# Designing a minibinder against a bacterial GFA family protein

Our target was a bacterial GFA family protein.

Target sequence: MLKGSCLCGAVTYEFDGEIDHIVCCHCSICRKYSGTAFATGSRIERSKFRLLTGTESLKEYQSSPGVHRVSCANCTSPLFTRRDATPDTLILRLGSLDTKLSAKPAAHIFVGDKAEWFDICDGMPQYETAP

Starting binder sequence: GKSADEEFIERYAKRAINKSEEEIEKVAEDYADFFMEGADHKKYGPNYYEKYKERGLKRIRERAKRLAQ

Every structure and every change in binding described here was computed, not measured.

## Trial 1

We began with binder Gly38 to Leu and Tyr49 to Gln. Gly38, in a loop, grazed target Cys25, Cys27 and Phe110, while Tyr49, in helix 3, rested against target Arg83.

With these mutations introduced, binding was predicted to weaken, so the starting design remained the incumbent, our best so far. The variant could not be placed reliably on the target. Leucine may have crowded the loop, though losing the tyrosine ring could also have mattered.

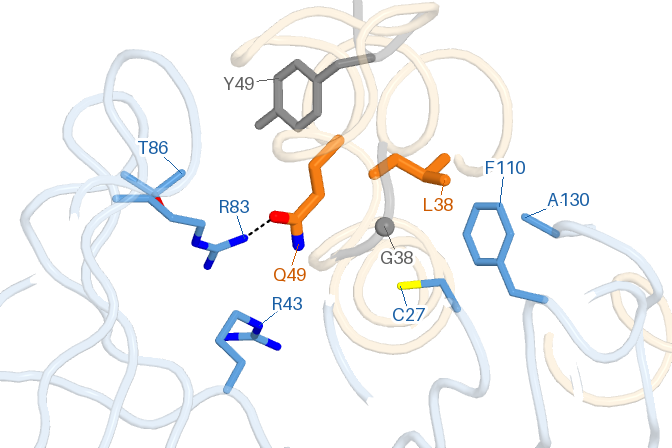
Gly38 to Leu and Tyr49 to Gln, with old side chains gray, new ones orange, and target residues, including Cys27, Arg83 and Phe110, blue. In every panel, a dashed line is a polar contact in that particular model; the text follows the consensus of the predictions, so the two can differ.

## Trial 2

Next came Asp5 to Ser and Ala39 to Tyr. In helix 1, Asp5 made a backbone hydrogen bond to target Tyr127 and touched Pro131. In the loop, Ala39 just reached target Phe110.

For this variant, predicted affinity improved greatly, and both mutations were carried forward. Yet Ser5 only brushed the old partners, as did Tyr39. Elsewhere, binder Phe35 gained packing against target His21, and binder Tyr48 against target Thr129, while other contacts disappeared. These shifts did not readily explain so large a gain.

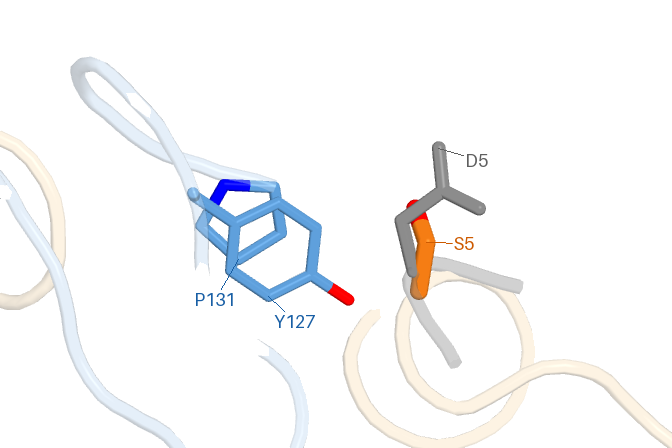
Asp5 to Ser, beside target Tyr127 and Pro131.

## Trial 3

This trial paired Phe8 to Leu with Phe35 to Tyr. Phe8, in helix 1, lay against target His21, Ala106, Ala107 and Pro131. Phe35, in helix 2, met target His21, Val23 and Pro131.

The variant was predicted to be a worse binder than the incumbent. Leu8 kept only Pro131. Tyr35 formed a hydrogen bond to target His21, while binder Tyr12 lost its hold there. Perhaps leucine covered too little surface, or the new hydroxyl displaced a useful partner.

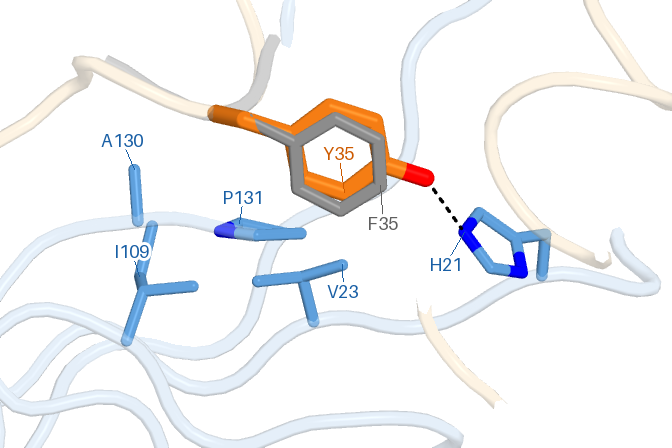
Phe35 to Tyr, near target His21, Val23 and Pro131.

## Trial 4

In helix 2, we had Lys26 to Val and Glu29 to Tyr. Lys26 had no lasting contact with the target, and Glu29 touched target Thr86.

The takeaway was that predicted binding deteriorated. Tyr29 reached target Ala85 as well as Thr86, and Val26 stayed off the interface, but binder Phe35 lost target His21. Valine generally suits helices poorly, which may have offset the added contact.

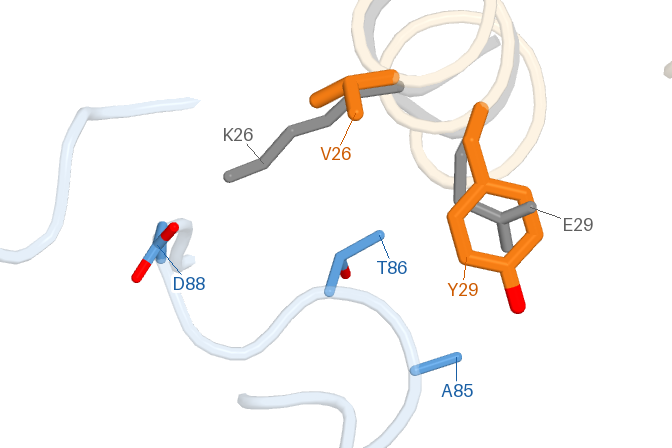
Glu29 to Tyr and Lys26 to Val, with target Ala85, Thr86 and Asp88.

## Trial 5

Back in helix 1, the mutations were Arg11 to His and Tyr12 to Gln. Both original residues leaned on target His21. Tyr12 also hydrogen-bonded to it, and Arg11 formed a salt bridge with target Asp20.

Once these went in, binding was predicted to weaken sharply. No dependable binding arrangement emerged. Histidine is shorter than arginine and mostly neutral, and glutamine has no ring, so both charge pairing and packing plausibly suffered.

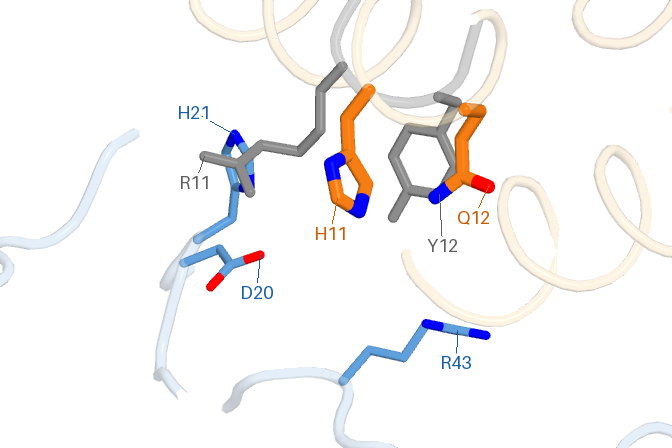
Arg11 to His and Tyr12 to Gln, near target Asp20, His21 and Arg43.

## Trial 6

The same partners of target Asp20 and His21 changed again, now Arg11 to Lys and Tyr12 to Met.

For this pair, computed affinity declined steeply, and the binder's placement was again uncertain. Notice that keeping a positive charge beside a hydrophobic side chain was not enough. The site may have needed arginine's branched tip, tyrosine's ring and hydroxyl, or both.

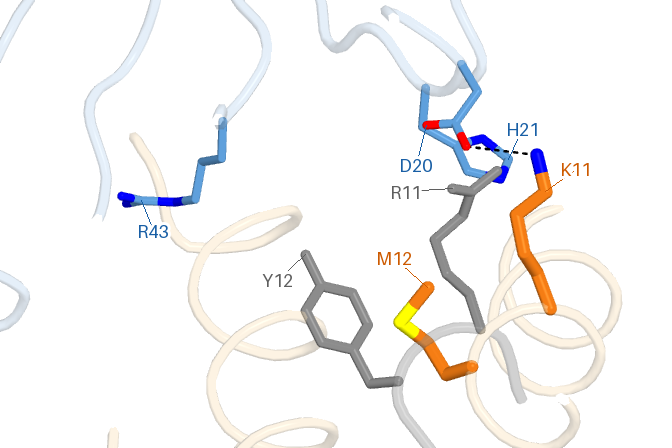
Arg11 to Lys and Tyr12 to Met, near target Asp20, His21 and Arg43.

## Trial 7

Then came Glu37 to Met and Gly38 to Ala, in the loop. Glu37 sat against target Cys25 and Cys30 and formed salt bridges with Arg69 and Arg93. Gly38 skimmed target Cys25, Cys27 and Phe110.

As modelled, this was a far worse binder than the incumbent. Met37 touched only target Ile91, and Ala38 pressed against target Cys27 and Phe110. The lost salt bridges were a likely cause, though alanine may also have constrained the loop.

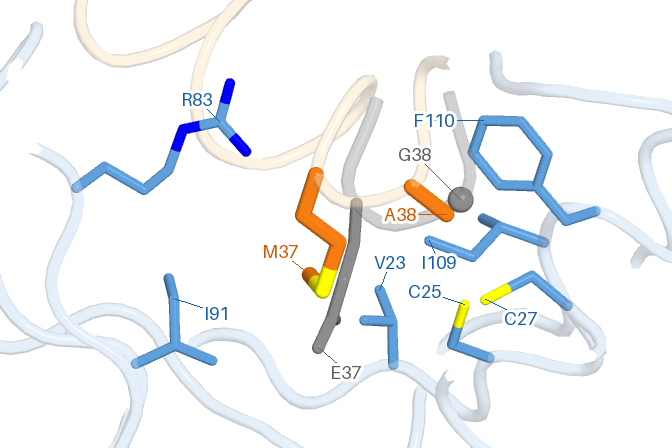
Glu37 to Met and Gly38 to Ala, among target Cys25, Cys27, Ile91 and Phe110.

## Trial 8

Here we had Asp33 to Lys and Tyr48 to Phe. Asp33, in helix 2, made a salt bridge with target Arg83 and a hydrogen bond to Thr86. Tyr48, in helix 3, touched and hydrogen-bonded to target Thr129.

The upshot was poorer predicted binding. Lys33 touched Thr86 and made a backbone hydrogen bond to Arg83, while Phe48 kept its packing without the hydrogen bond. Either a positive charge near arginine or the missing hydroxyl could have been responsible.

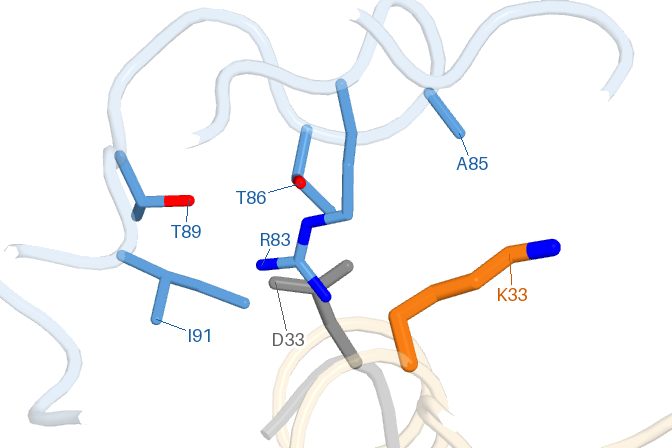
Asp33 to Lys, beside target Arg83, Thr86 and Thr89.

## Trial 9

This trial combined Arg15 to Glu with Phe34 to Val. Arg15, in helix 1, sat near the like charge of target Arg43. Phe34, in helix 2, spread across target His21, Ile22, Val23, Ser42 and Arg43.

With both introduced, binding was expected to weaken greatly. Glu15 did form a salt bridge with Arg43, but Val34 reached only Val23 and Arg43. Binder Tyr12 also lost its hydrogen bond, and binder Asp33 its salt bridge. Better charge pairing apparently could not make up for the missing ring.

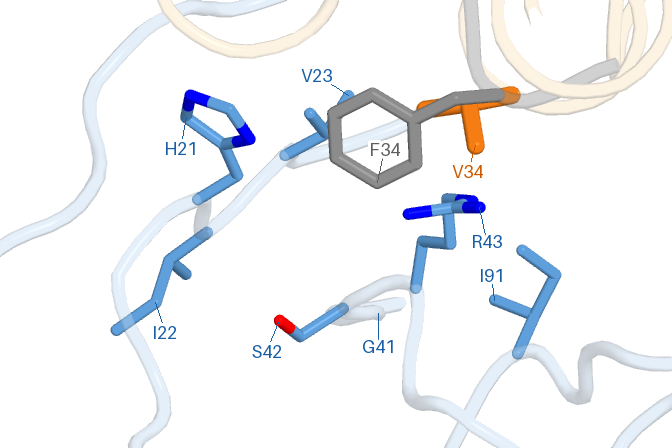
Phe34 to Val, with target His21, Val23, Ser42 and Arg43.

## Trial 10

Next were Glu29 to Met and Lys43 to Glu. Glu29 rested on target Thr86, and Lys43, in the loop, formed a salt bridge with target Asp113.

For this variant, predicted affinity fell sharply, and its position on the target was unresolved. Reversing the charge at binder position 43 would set one acid against another, a plausible but unisolated cause.

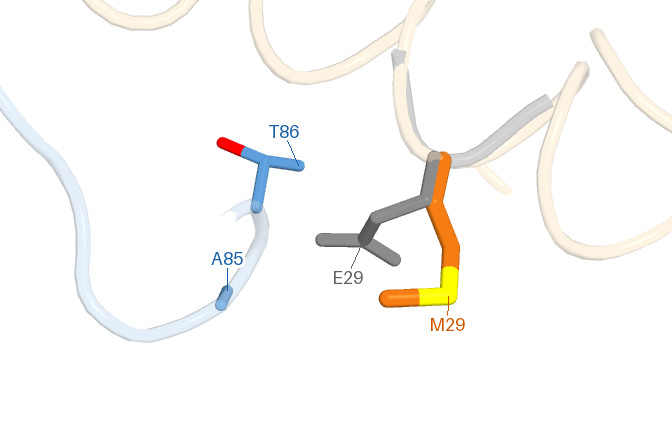
Glu29 to Met near target Ala85 and Thr86, with the variant laid onto the incumbent's pose.

## Trial 11

Gly38 to Leu returned, now with Tyr52 to Arg. Gly38 lightly touched target Cys25, Cys27 and Phe110. Tyr52, in helix 3, lay against target Ala130 and hydrogen-bonded to the backbone of Pro131.

The variant was predicted to bind far worse than the incumbent. With no trustworthy complex to inspect, we could only suspect loop crowding, the loss of tyrosine's grip on the end of the target chain, or both.

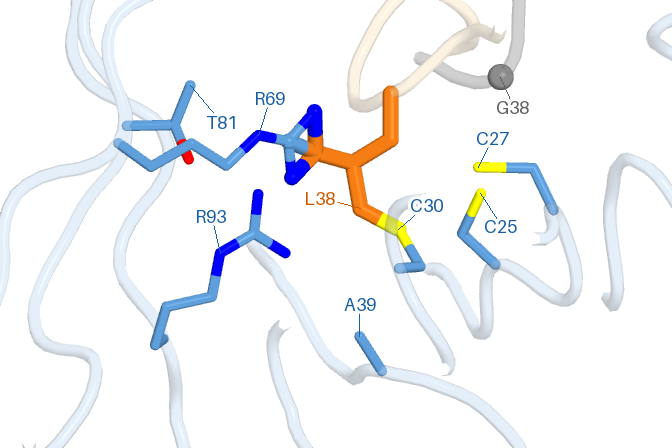
Gly38 to Leu, with target Cys25, Cys27, Cys30 and Arg69.

## Trial 12

Now we had Glu29 to Arg, at the contact with target Thr86, and Gly38 to Ser, where glycine grazed target Cys25, Cys27 and Phe110.

The takeaway here was that modelled binding deteriorated badly. Arg29 scarcely reached target Ala85 and Thr86. Ser38 touched target Ile29 and hydrogen-bonded to Arg69, but binder Glu37 came away from target Cys25 and Cys30. Even a small side chain may have unseated the loop, although Arg29 could have contributed.

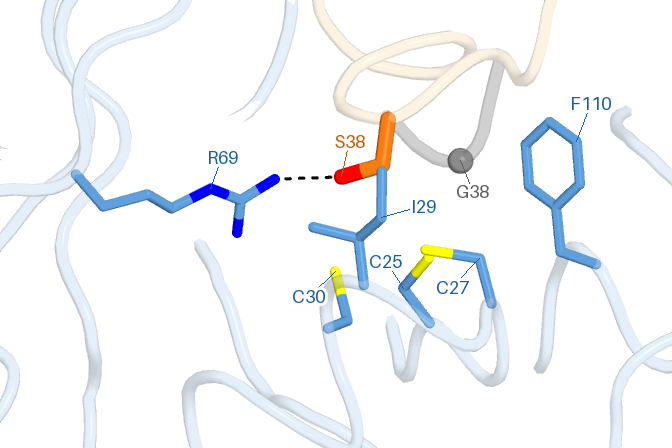
Gly38 to Ser, near target Cys25, Ile29, Cys30 and Arg69.

## Trial 13

The next mutations were Phe8 to Met and Phe34 to Tyr. Phe8 contacted target His21, Ala106, Ala107 and Pro131, while Phe34 covered the target strands around Val23 and Ser42.

When these were introduced, binding was predicted to weaken severely, and no convincing bound structure emerged. Flexible methionine may have replaced a flat ring poorly, or the snug site around binder position 34 may not have accommodated a hydroxyl.

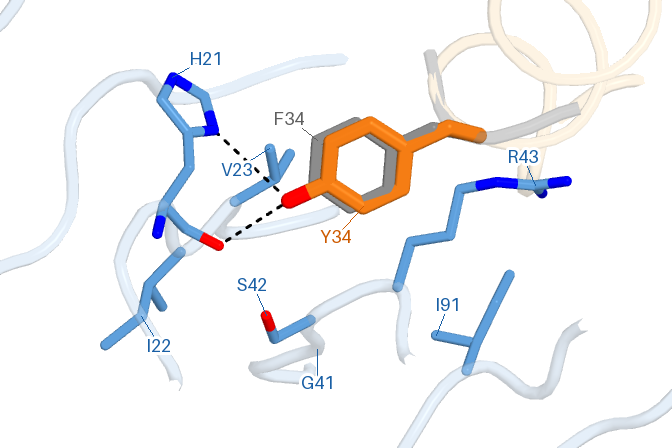
Phe34 to Tyr, with target His21, Val23, Ser42 and Ile91.

## Trial 14

Then came Asp33 to Ala and His41 to Glu. Asp33 held target Arg83 by a salt bridge and Thr86 by a hydrogen bond. His41, in the loop, had no regular target partner.

For this pair, predicted affinity improved, and both mutations joined the incumbent. Ala33 made just a backbone hydrogen bond to Arg83, Glu41 found no steady partner, and binder Ser5 gained a backbone hydrogen bond to target Tyr127. So that salt bridge appeared dispensable. Alanine's preference for helices may have helped, but the contacts left the cause open.

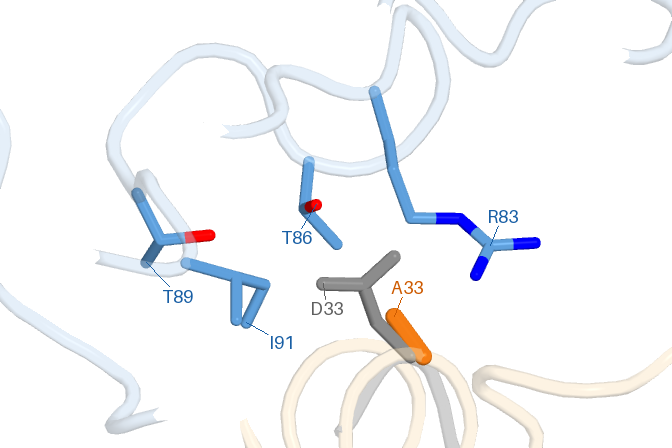
Asp33 to Ala, beside target Arg83, Thr86, Thr89 and Ile91.

## Trial 15

This trial brought Glu37 to Ile and Tyr52 to Gln. Glu37 lay against target Cys25 and Cys30 and paired with Arg93. Tyr52 held target Ala130 and the backbone of Pro131.

By prediction, this was a much worse binder than the incumbent, and its contacts could not be assigned reliably. Both positions had figured in earlier large losses, suggesting that the acid, the tyrosine or both were important.

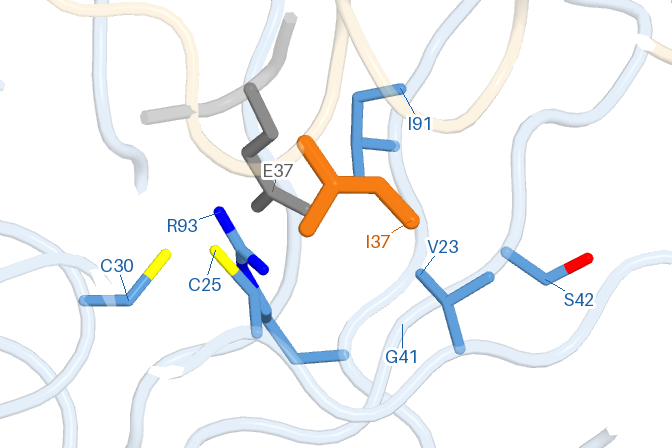
Glu37 to Ile, among target Cys25, Cys30, Ile91 and Arg93.

## Trial 16

Here Phe8 to Met was paired with Tyr48 to Glu. Phe8 touched target His21, Ala106, Ala107 and Pro131, and Tyr48 rested on and hydrogen-bonded to target Thr129.

In short, predicted binding deteriorated. Met8 lost Ala107, and Glu48 made no lasting target contact. Binder Ser5, Tyr12 and Tyr31 also lost hydrogen bonds to the target. Removing the rings probably loosened the interface more than new contacts from binder Arg11 and Met36 could repair.

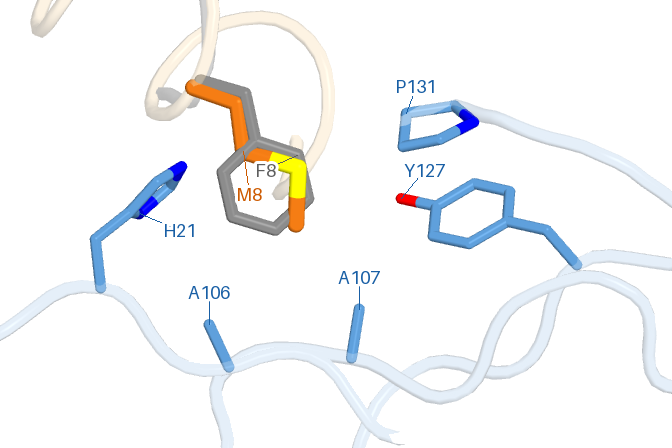
Phe8 to Met, with target His21, Ala106, Ala107 and Pro131.

## What this target wanted from a binder

The best design came from trial 14 and was predicted to bind far better than the start. It carried Asp5 to Ser, Asp33 to Ala, Ala39 to Tyr and His41 to Glu.

Final binder sequence: GKSASEEFIERYAKRAINKSEEEIEKVAEDYAAFFMEGYDEKKYGPNYYEKYKERGLKRIRERAKRLAQ

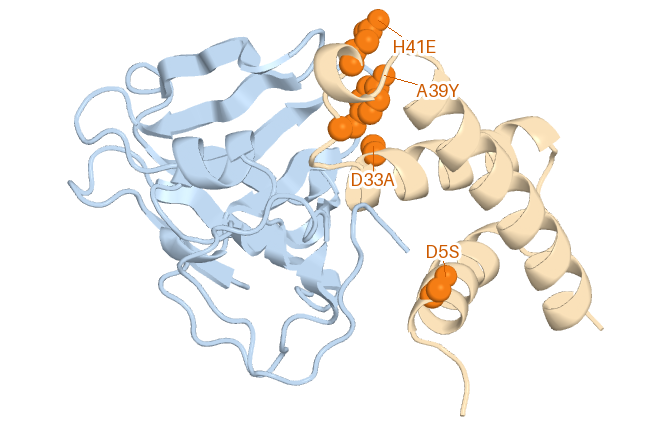
The whole final complex, with the target pale blue, the binder pale orange, and side chains that differ from the start as orange spheres.

Because mutations always came in pairs, each lesson about a single position remained an inference. The predictions favored an aromatic core, with binder Phe8, Phe34 and Phe35 covering the surface around target His21, Val23 and Pro131. Around it, they favored tyrosines that both packed and hydrogen-bonded: binder Tyr12 at target His21, and binder Tyr48 and Tyr52 along target Thr129 to Pro131.

They also favored matched charges, with binder Arg11, Glu37 and Lys43 facing target Asp20, Arg93 and Asp113, respectively. Small side chains suited binder positions 5 and 33, in the company of Tyr39 and Glu41, and every variant that replaced Gly38 fared worse. The changes to avoid, by these predictions, were shrinking the interface rings, removing or reversing those matched charges, and adding bulk at that glycine.